The target is YuxK, a DCC family thiol-disulfide oxidoreductase from Alphaproteobacteria, represented by a sequence that may cover only one domain: MISVYYDGKCGLCSKEINFFKRRTPKHPILWHDIANDPAQLEGTGVSQAEALMFMHVRDAEGVMRTEVDAFIALWRQFSGWSLLSWFVSLPGIYQLAGVLYRMFAKVRFNRYPHCQASLDEA

Its binding site is a largely helical surface of aromatic and aliphatic side chains, accompanied by several charged ones. The starting design is a 70-residue minibinder: GLKEEEERIIKIAEEAGEKGDKIALLILLLQVKIGAHFYSVLKAGTVPEEERERVDDAAFRIMDRIVQLL

This is the structural model for those sequences.
């Protein structure tokens, strides 16, 4: 059982999630739209603001993965995409992807009103 | 335009696939994914939503094709 915590109010994010929903994963996936239903984060220790800034994936072993590691865990579930997860895990590429993802995540978080509103409730 | 760009990228992907160059396919896949995310963020509020959706749809068609070639 894999749990994916994503921003359902982000247009590109939602389109990406829907892209994967149409495909058959190696392990069953529970999809959690924490922008529209933050209660699904209860018990995880992850705030809505954190889950809006960085995607979170609880892997089959129960480990919460975030940032690039969350994408690696998600891609590993799908044929073809699992090769990308291997590629991004390579030394050098992993660190660069991490830097780029953090830059993207911060810019995205600052541009969406629902992301900024999550900070007011914290 | 957008359709011509999509066709050009798919042609690059198909040429790499014909050569069996999986590393080139993986690099291209990552480039398209990163580019779509940056476009979405940087152009939010400066282009109409319909244009952004068309770009996103094209990006996912390209990525789907690349994965088929892997």
């Amino acid at each position: 059982m894999i749990s994916v915590y994503y921003d359902g109010k982000c247009g590109l994010c939602s389109k990406e999630i829907n892209f994967f929903k149409r495909r058959t994963p190696k392990h069953p996936i529970l999809w959690h739209d924490i922008a529209n239903d933050p209660a699904q984060l209860e018990g995880t220790g992850v705030s809505q603001a954190e889950a809006l800034m960085f995607m979170h994936v609880r892997d089959a072993e129960g480990v919460m993965r975030t940032e690039v590691d969350a994408f690696i865990a998600l891609w590993r579930q799908f044929s073809g995409w699992s090769l990308l997860s291997w590629f991004v895990s390579l030394p050098g590429i992993y660190q660069l992807a991490g830097v780029l993802y953090r830059m993207f995540a911060k810019v995205r978080f600052n541009r969406y009103p629902h992301c900024q509103a999550s900070l007011d409730e914290a | 335009g957008l359709k011509e760009e999509e066709e050009r990228i798919i042609k690059i992907a198909e040429e790499a696939g014909e050569k069996g160059d999986k590393i080139a396919l993986l690099i291209l896949l990552l480039q398209v994914k990163i580019g779509a995310h940056f476009y979405s963020v940087l152009k939010a509020g400066t282009v109409p939503e319909e244009e952004r959706e068309r770009v996103d749809d094209a990006a996912f068609r390209i990525m789907d094709r690349i994965v088929q070639l892997l």

The binder's second helix runs from target Leu83 and Phe87 to target Phe104 and Arg111, while its third meets target Lys15, Phe19 and Trp81. All structures and binding effects described here are computed predictions, not laboratory measurements. Each round is compared with the baseline, the best design up to that point, and its changes are retained only if they improve on it.

The first round applies p.Leu30Phe + p.Phe38Leu to the second helix, where Leu30 rests on target Leu84 and Val88, and Phe38 on target Phe104. The pair comes out ahead in the prediction and becomes the baseline. Phe30 reaches target Phe87, Val88, Ile93 and Ala97, while Leu38 stays on Phe104. The larger ring plausibly fills this hydrophobic patch better, although neither change is tested alone.

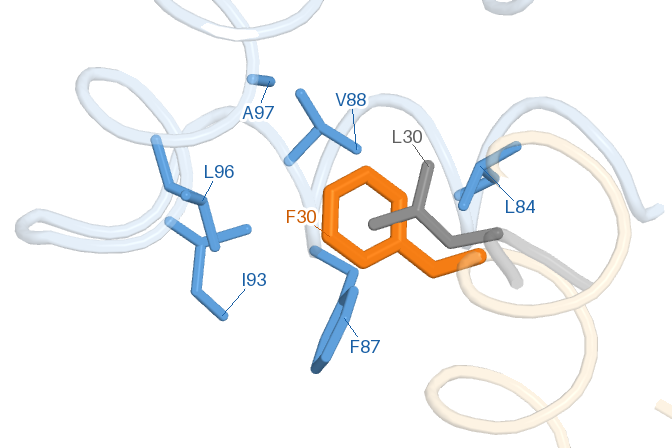
The change p.Leu30Phe is shown near target Leu84, Phe87, Val88 and Ala97, with the old side chain gray, the new one orange and target residues blue. Each close-up shows one of several predicted models, with close polar atoms joined by dashes; only those that persist from model to model count as bonds in the text.

Round two, p.His37Met + p.Leu38Val, alters neighbours that both touch target Phe104, with His37 also meeting target Leu12. By the model, binding is about as likely as before. Met37 lies against target Tyr101 and Phe104, whereas Val38 has no lasting partner, so gains and losses may cancel.

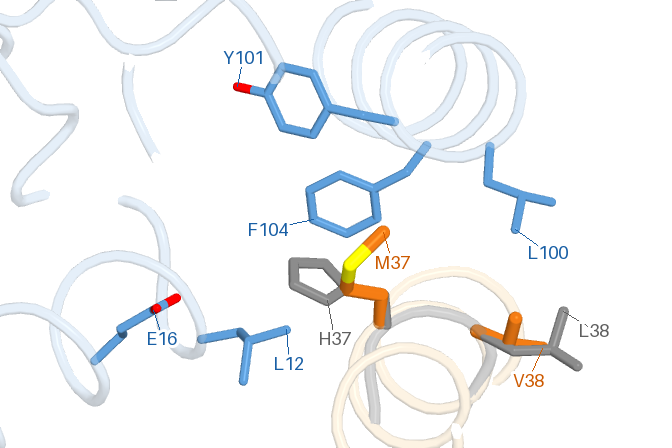
Target Leu12, Tyr101 and Phe104 appear beside p.His37Met + p.Leu38Val.

In round three, p.Leu26Trp replaces a second-helix leucine lying among target Leu83, Leu84, Trp86 and Phe87. This is expected to hurt severely. Trp26 sits instead on target Gly80 and Trp81, and binder Ile27 and Phe30 both leave target Phe87. The indole is probably too bulky for the leucine's place and shifts the binder.

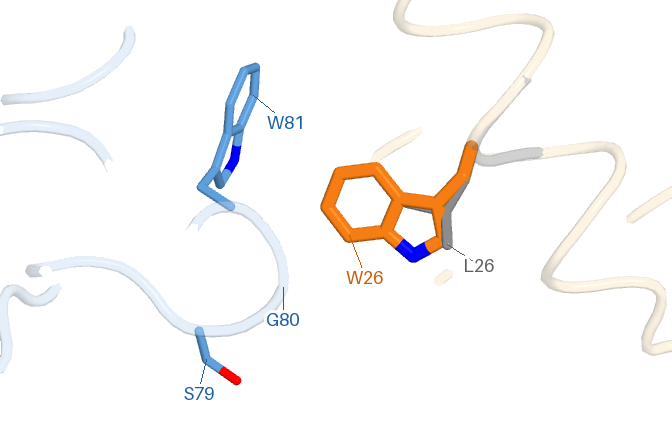
With the old binder overlaid on the new pose, p.Leu26Trp is shown near target Ser79, Gly80 and Trp81.

Round four makes p.Phe60Ile in the third helix, at a ring spanning target Lys15, Glu16 and Phe19. The variant falls behind in the prediction. Ile60 keeps Lys15 and Glu16 but loses Phe19, suggesting that contact between the aromatic rings matters.

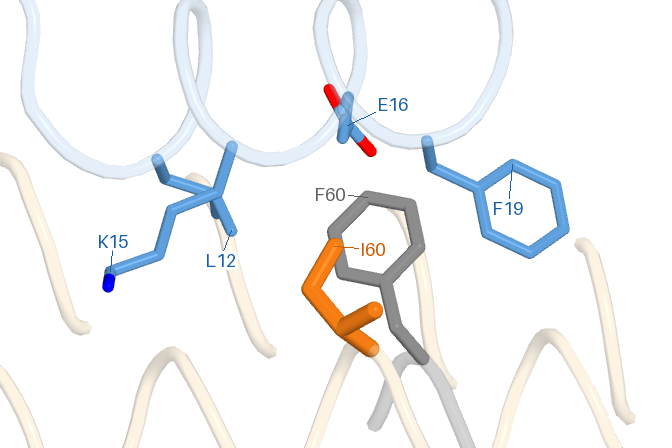
Target Lys15, Glu16 and Phe19 surround p.Phe60Ile.

Round five introduces p.Lys33Phe at a second-helix lysine that forms a salt bridge with target Glu16 and leans on target Trp75. It is expected neither to help nor to hurt. Phe33 contacts target Glu16, Phe71 and Trp75, and the added aromatic packing may offset the lost charge pair.

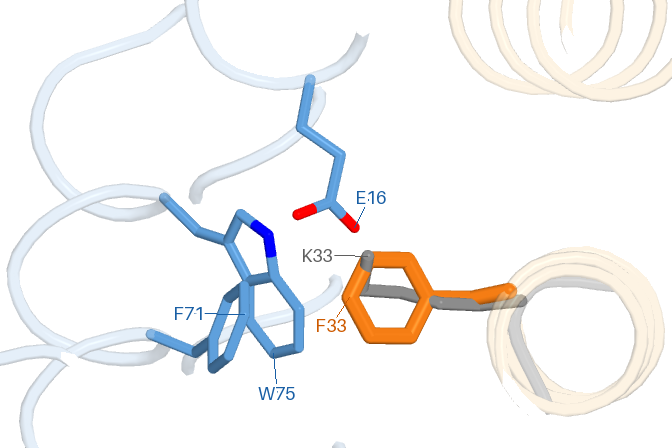
The view shows p.Lys33Phe with target Glu16, Phe71 and Trp75.

That change recurs in round six as p.Lys33Phe + p.Val41Met. Binder Val41, late in the second helix, touches target Phe104 and Val107 and has a backbone hydrogen bond to target Arg111. The prediction is level with the baseline. Phe33 again meets target Phe71 and Trp75, and Met41 adds target Met103 to the valine's partners, apparently to little benefit.

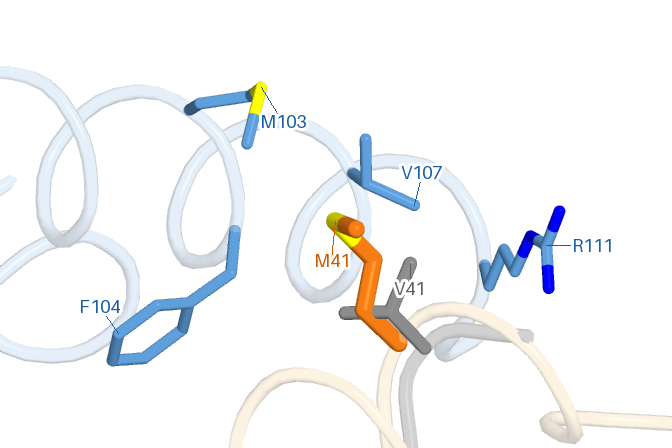
Target Met103, Phe104, Val107 and Arg111 frame p.Val41Met.

Round seven, p.Leu26Ile + p.Val41Met, combines the methionine with an isomer of the leucine beside target Leu83, Leu84, Trp86 and Phe87. The modelled likelihood of binding hardly moves. Ile26 retains Leu83 and Phe87, while Met41 reaches target Met103 but loses the backbone bond to Arg111. An aliphatic residue of leucine's size thus seems acceptable at position 26.

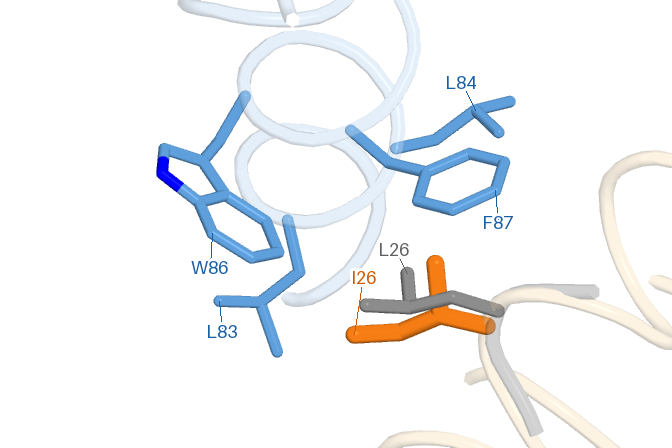
Here p.Leu26Ile appears with target Leu83, Leu84, Trp86 and Phe87.

In round eight, p.Asp57Arg + p.Phe60Ile replaces both an aspartate paired with target Lys15 and the ring over target Lys15, Glu16 and Phe19. The design is less likely to bind, by the model. Arg57 touches Lys15 without a salt bridge, though binder Asp56 forms one, and Ile60 this time keeps Phe19. Like charges may be unfavorable, but p.Phe60Ile could suffice to explain the loss, perhaps because isoleucine covers Phe19 less well even when it reaches it.

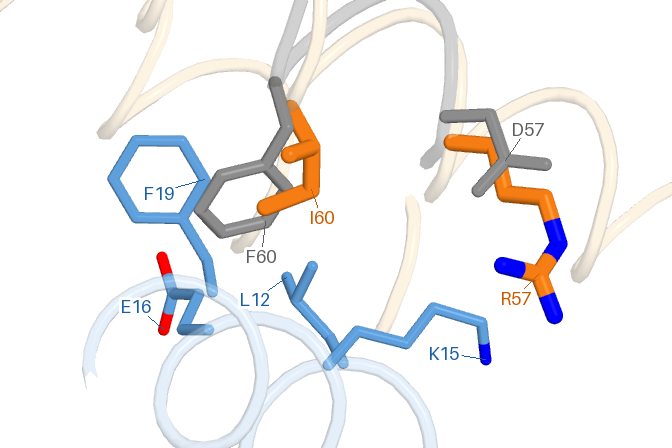
Target Lys15, Glu16 and Phe19 are drawn around p.Asp57Arg + p.Phe60Ile.

Round nine makes p.Leu26Arg, again at the leucine facing target Leu83, Leu84, Trp86 and Phe87. It comes out far behind in the prediction. The binder cannot be placed reliably, so no new contacts can be described; the cost of burying a charge among nonpolar side chains is a likely cause.

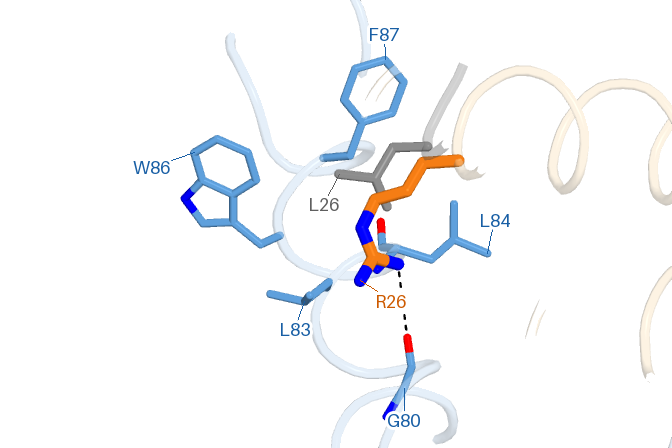
The close-up shows p.Leu26Arg and target Leu83, Leu84, Trp86 and Phe87.

Round ten tests p.Leu70Phe at the binder's C-terminus, which touches target Leu83. No appreciable effect on binding is expected. Phe70 keeps Leu83 and adds target Gly80, but a chain end may be too mobile to profit from extra surface.

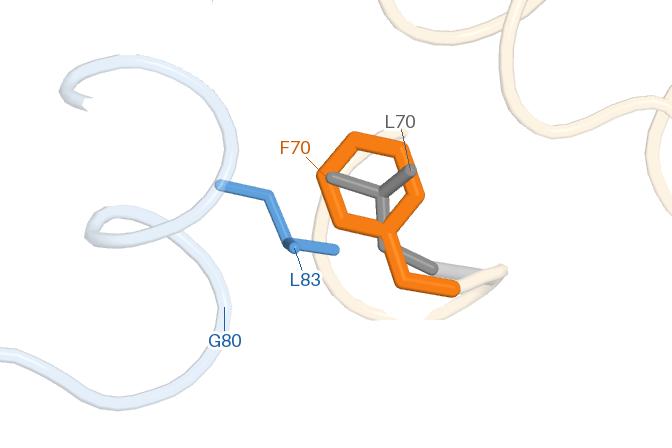
Target Gly80 and Leu83 lie beside p.Leu70Phe.

In round eleven, p.Ser40Tyr + p.Phe60Val alters a serine that only grazes target Leu12 and Arg111, along with the ring on target Lys15, Glu16 and Phe19. By the model, binding becomes much less likely. Tyr40 reaches target Arg108 and Tyr112, while Val60 holds only Phe19. Lost coverage at position 60 would agree with the isoleucine variants, although the tyrosine may share responsibility.

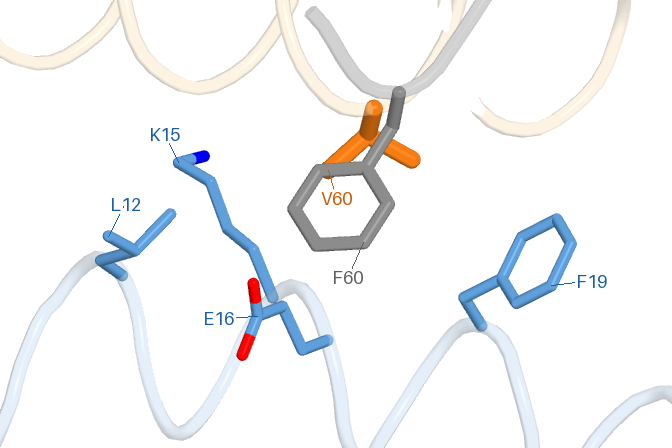
The change p.Phe60Val is drawn with target Lys15, Glu16 and Phe19.

Round twelve, p.Val41Ala, shortens the side chain against target Phe104 and Val107. The change is expected to help, and it enters the baseline. Ala41 preserves both contacts and the backbone bond to target Arg111; meanwhile binder Ile34 gains target Phe104, and binder His37 gains target Phe71 and Tyr101. A methyl group may let the helix settle more snugly than valine or methionine allows.

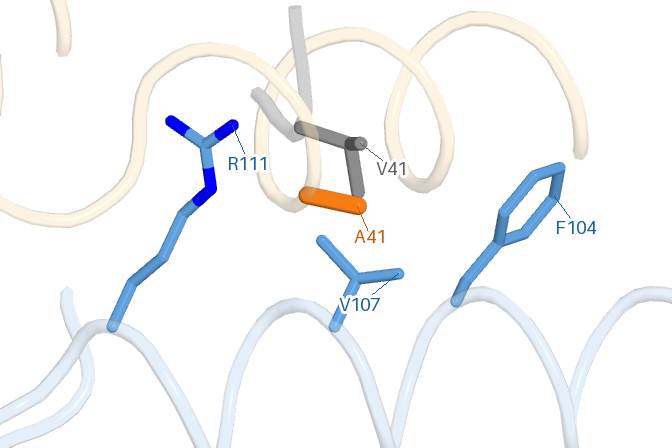
Target Phe104, Val107 and Arg111 accompany p.Val41Ala.

Round thirteen brings p.Lys33His + p.Leu38Ala, replacing the lysine at target Glu16 and Trp75 and the leucine on target Phe104. This design is more likely to bind, by the model, and becomes the baseline. His33 hydrogen-bonds to target Glu16 and Tyr101 while nestling among Phe71, Trp75 and Tyr101, and Ala38 still touches Phe104. Histidine seems to unite lysine's polar role with phenylalanine's ring packing, but its contribution cannot be separated from the alanine's.

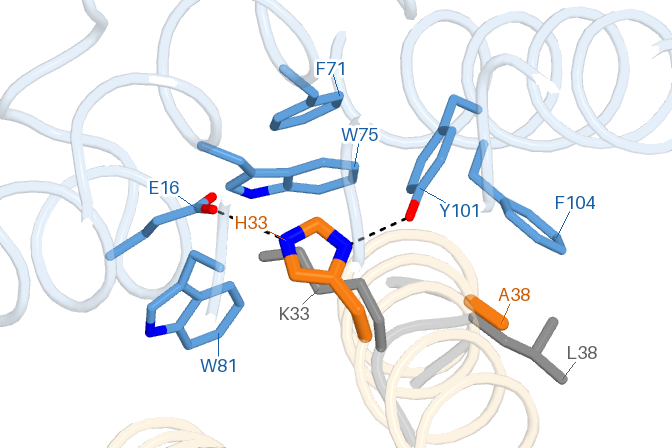
The pair p.Lys33His + p.Leu38Ala appears with target Glu16, Phe71, Trp75, Tyr101 and Phe104.

In round fourteen, p.Phe60Tyr + p.Met63Val modifies the ring on target Lys15, Glu16 and Phe19 and the methionine on target Trp81. The prediction puts it behind the baseline. Both positions keep their partners, and Tyr60 even adds a hydrogen bond to Glu16, so these contacts do not explain the decline.

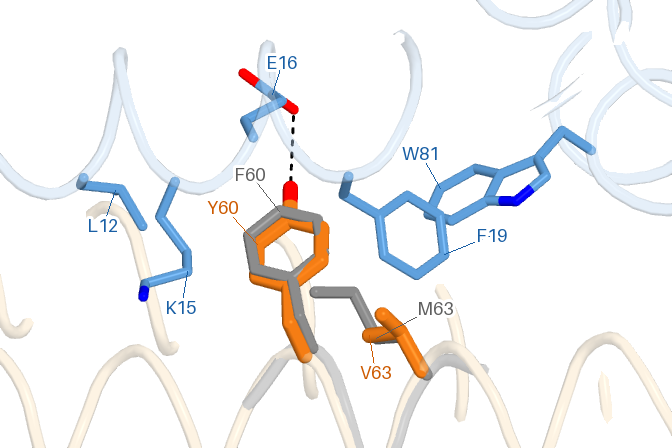
Target Lys15, Glu16, Phe19 and Trp81 border p.Phe60Tyr + p.Met63Val.

Round fifteen is p.Ala41Arg + p.Asp64Glu. The alanine adjoins target Phe104 and Val107, and the aspartate touches target Phe19 and pairs with target Arg23. Together the changes are expected to hurt. Those contacts persist, but binder His37 loses Phe104. Arginine may undo the close fit that alanine permits, though an effect of the longer acid cannot be excluded.

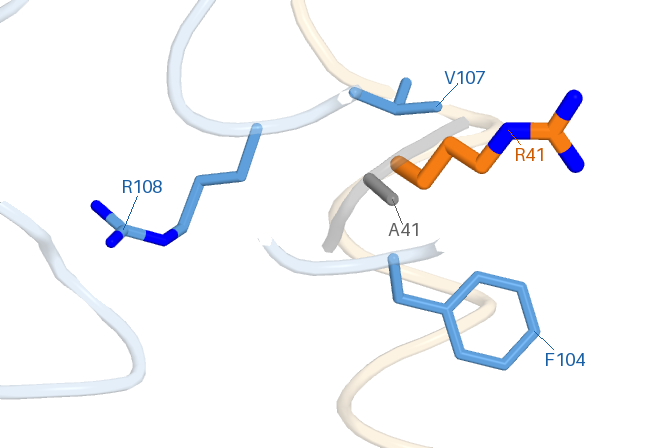
Here p.Ala41Arg is seen with target Phe104, Val107 and Arg108.

Round sixteen, p.Ala44Glu + p.Arg52Val, concerns a loop alanine against target Arg111 and a third-helix arginine that just brushes target Gly11, Leu12 and Tyr112. It comes out even in the prediction. Glu44 hydrogen-bonds to Tyr112 and Val52 makes no persistent contact, as might be expected of tolerant positions at the rim.

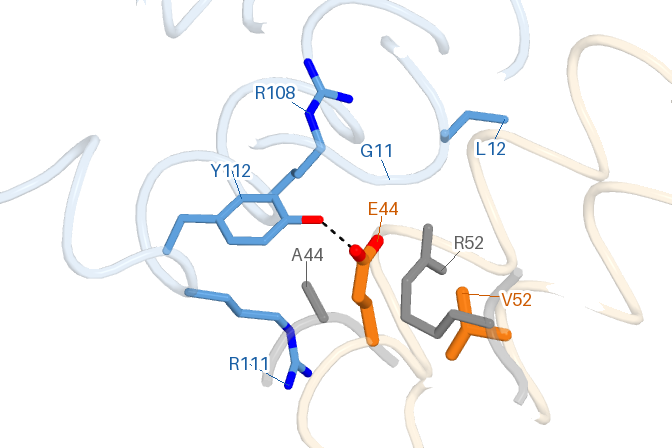
Target Leu12, Arg111 and Tyr112 are shown near p.Ala44Glu + p.Arg52Val.

In round seventeen, p.Leu26Arg + p.Ala41Met replaces the leucine now on target Leu83, Trp86 and Phe87 and the alanine on target Phe104 and Val107. The variant is far less likely to bind, by the model, and no dependable arrangement of the complex emerges. Arg26 is the probable cause, having done the same alone.

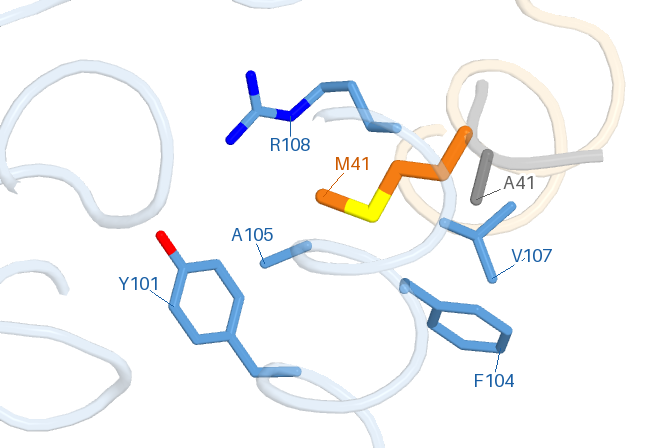
The view shows p.Ala41Met with target Tyr101, Phe104 and Val107.

Round eighteen applies p.Asp57Asn + p.Leu70Pro to the aspartate paired with target Lys15 and the terminal leucine on target Leu83. The pair comes out behind in the prediction. Asn57 offers a hydrogen bond in place of the salt bridge, and Pro70 loses its hold on the target; either loss could account for the result.

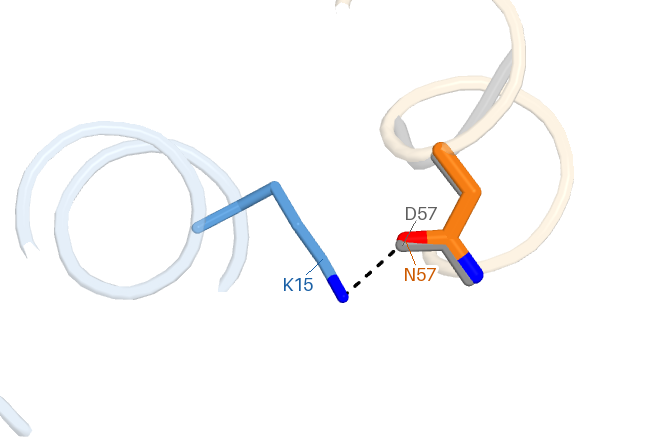
Target Lys15 is drawn beside p.Asp57Asn.

The best design overall is therefore the baseline from round thirteen, which differs from the start by p.Leu30Phe + p.Lys33His + p.Phe38Ala + p.Val41Ala. It comes out far ahead of the start in the prediction, with a confidently modelled interface. Its sequence is: GLKEEEERIIKIAEEAGEKGDKIALLILLFQVHIGAHAYSALKAGTVPEEERERVDDAAFRIMDRIVQLL

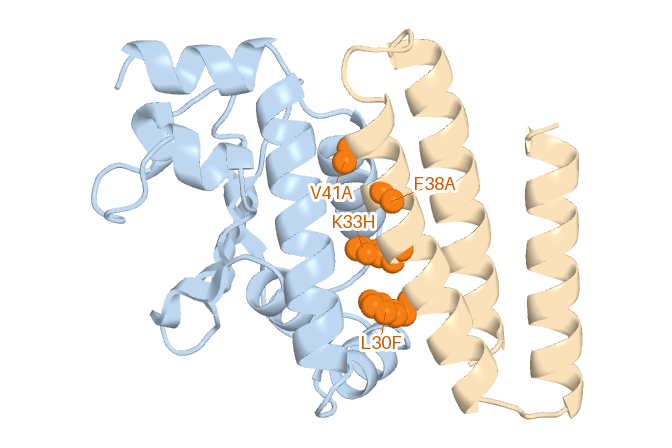
The whole final complex shows the target in pale blue and the binder in pale orange, with side chains that differ from the start as orange spheres.

Against this target, the predictions favor a second helix whose side chains are matched in size to the hydrophobic surface. Binder position 26 suits leucine or isoleucine against target Leu83 and Phe87, and position 41 does best with alanine against target Phe104 and Val107. Phenylalanine at 30, a hydrogen-bonding histidine at 33 and alanine at 38 complete the preferred face, although each is supported only in combination. On the third helix, the predictions favor Phe60 over target Lys15, Glu16 and Phe19 and, less certainly, an acid at 57 for Lys15, with leucine or phenylalanine at the terminus beyond. Positions 44 and 52 appear permissive. The changes to avoid are chiefly arginine or tryptophan at 26 and smaller branched residues at 60, while arginine at 41, proline at 70 and tyrosine at 60 are suspect on the evidence of paired changes.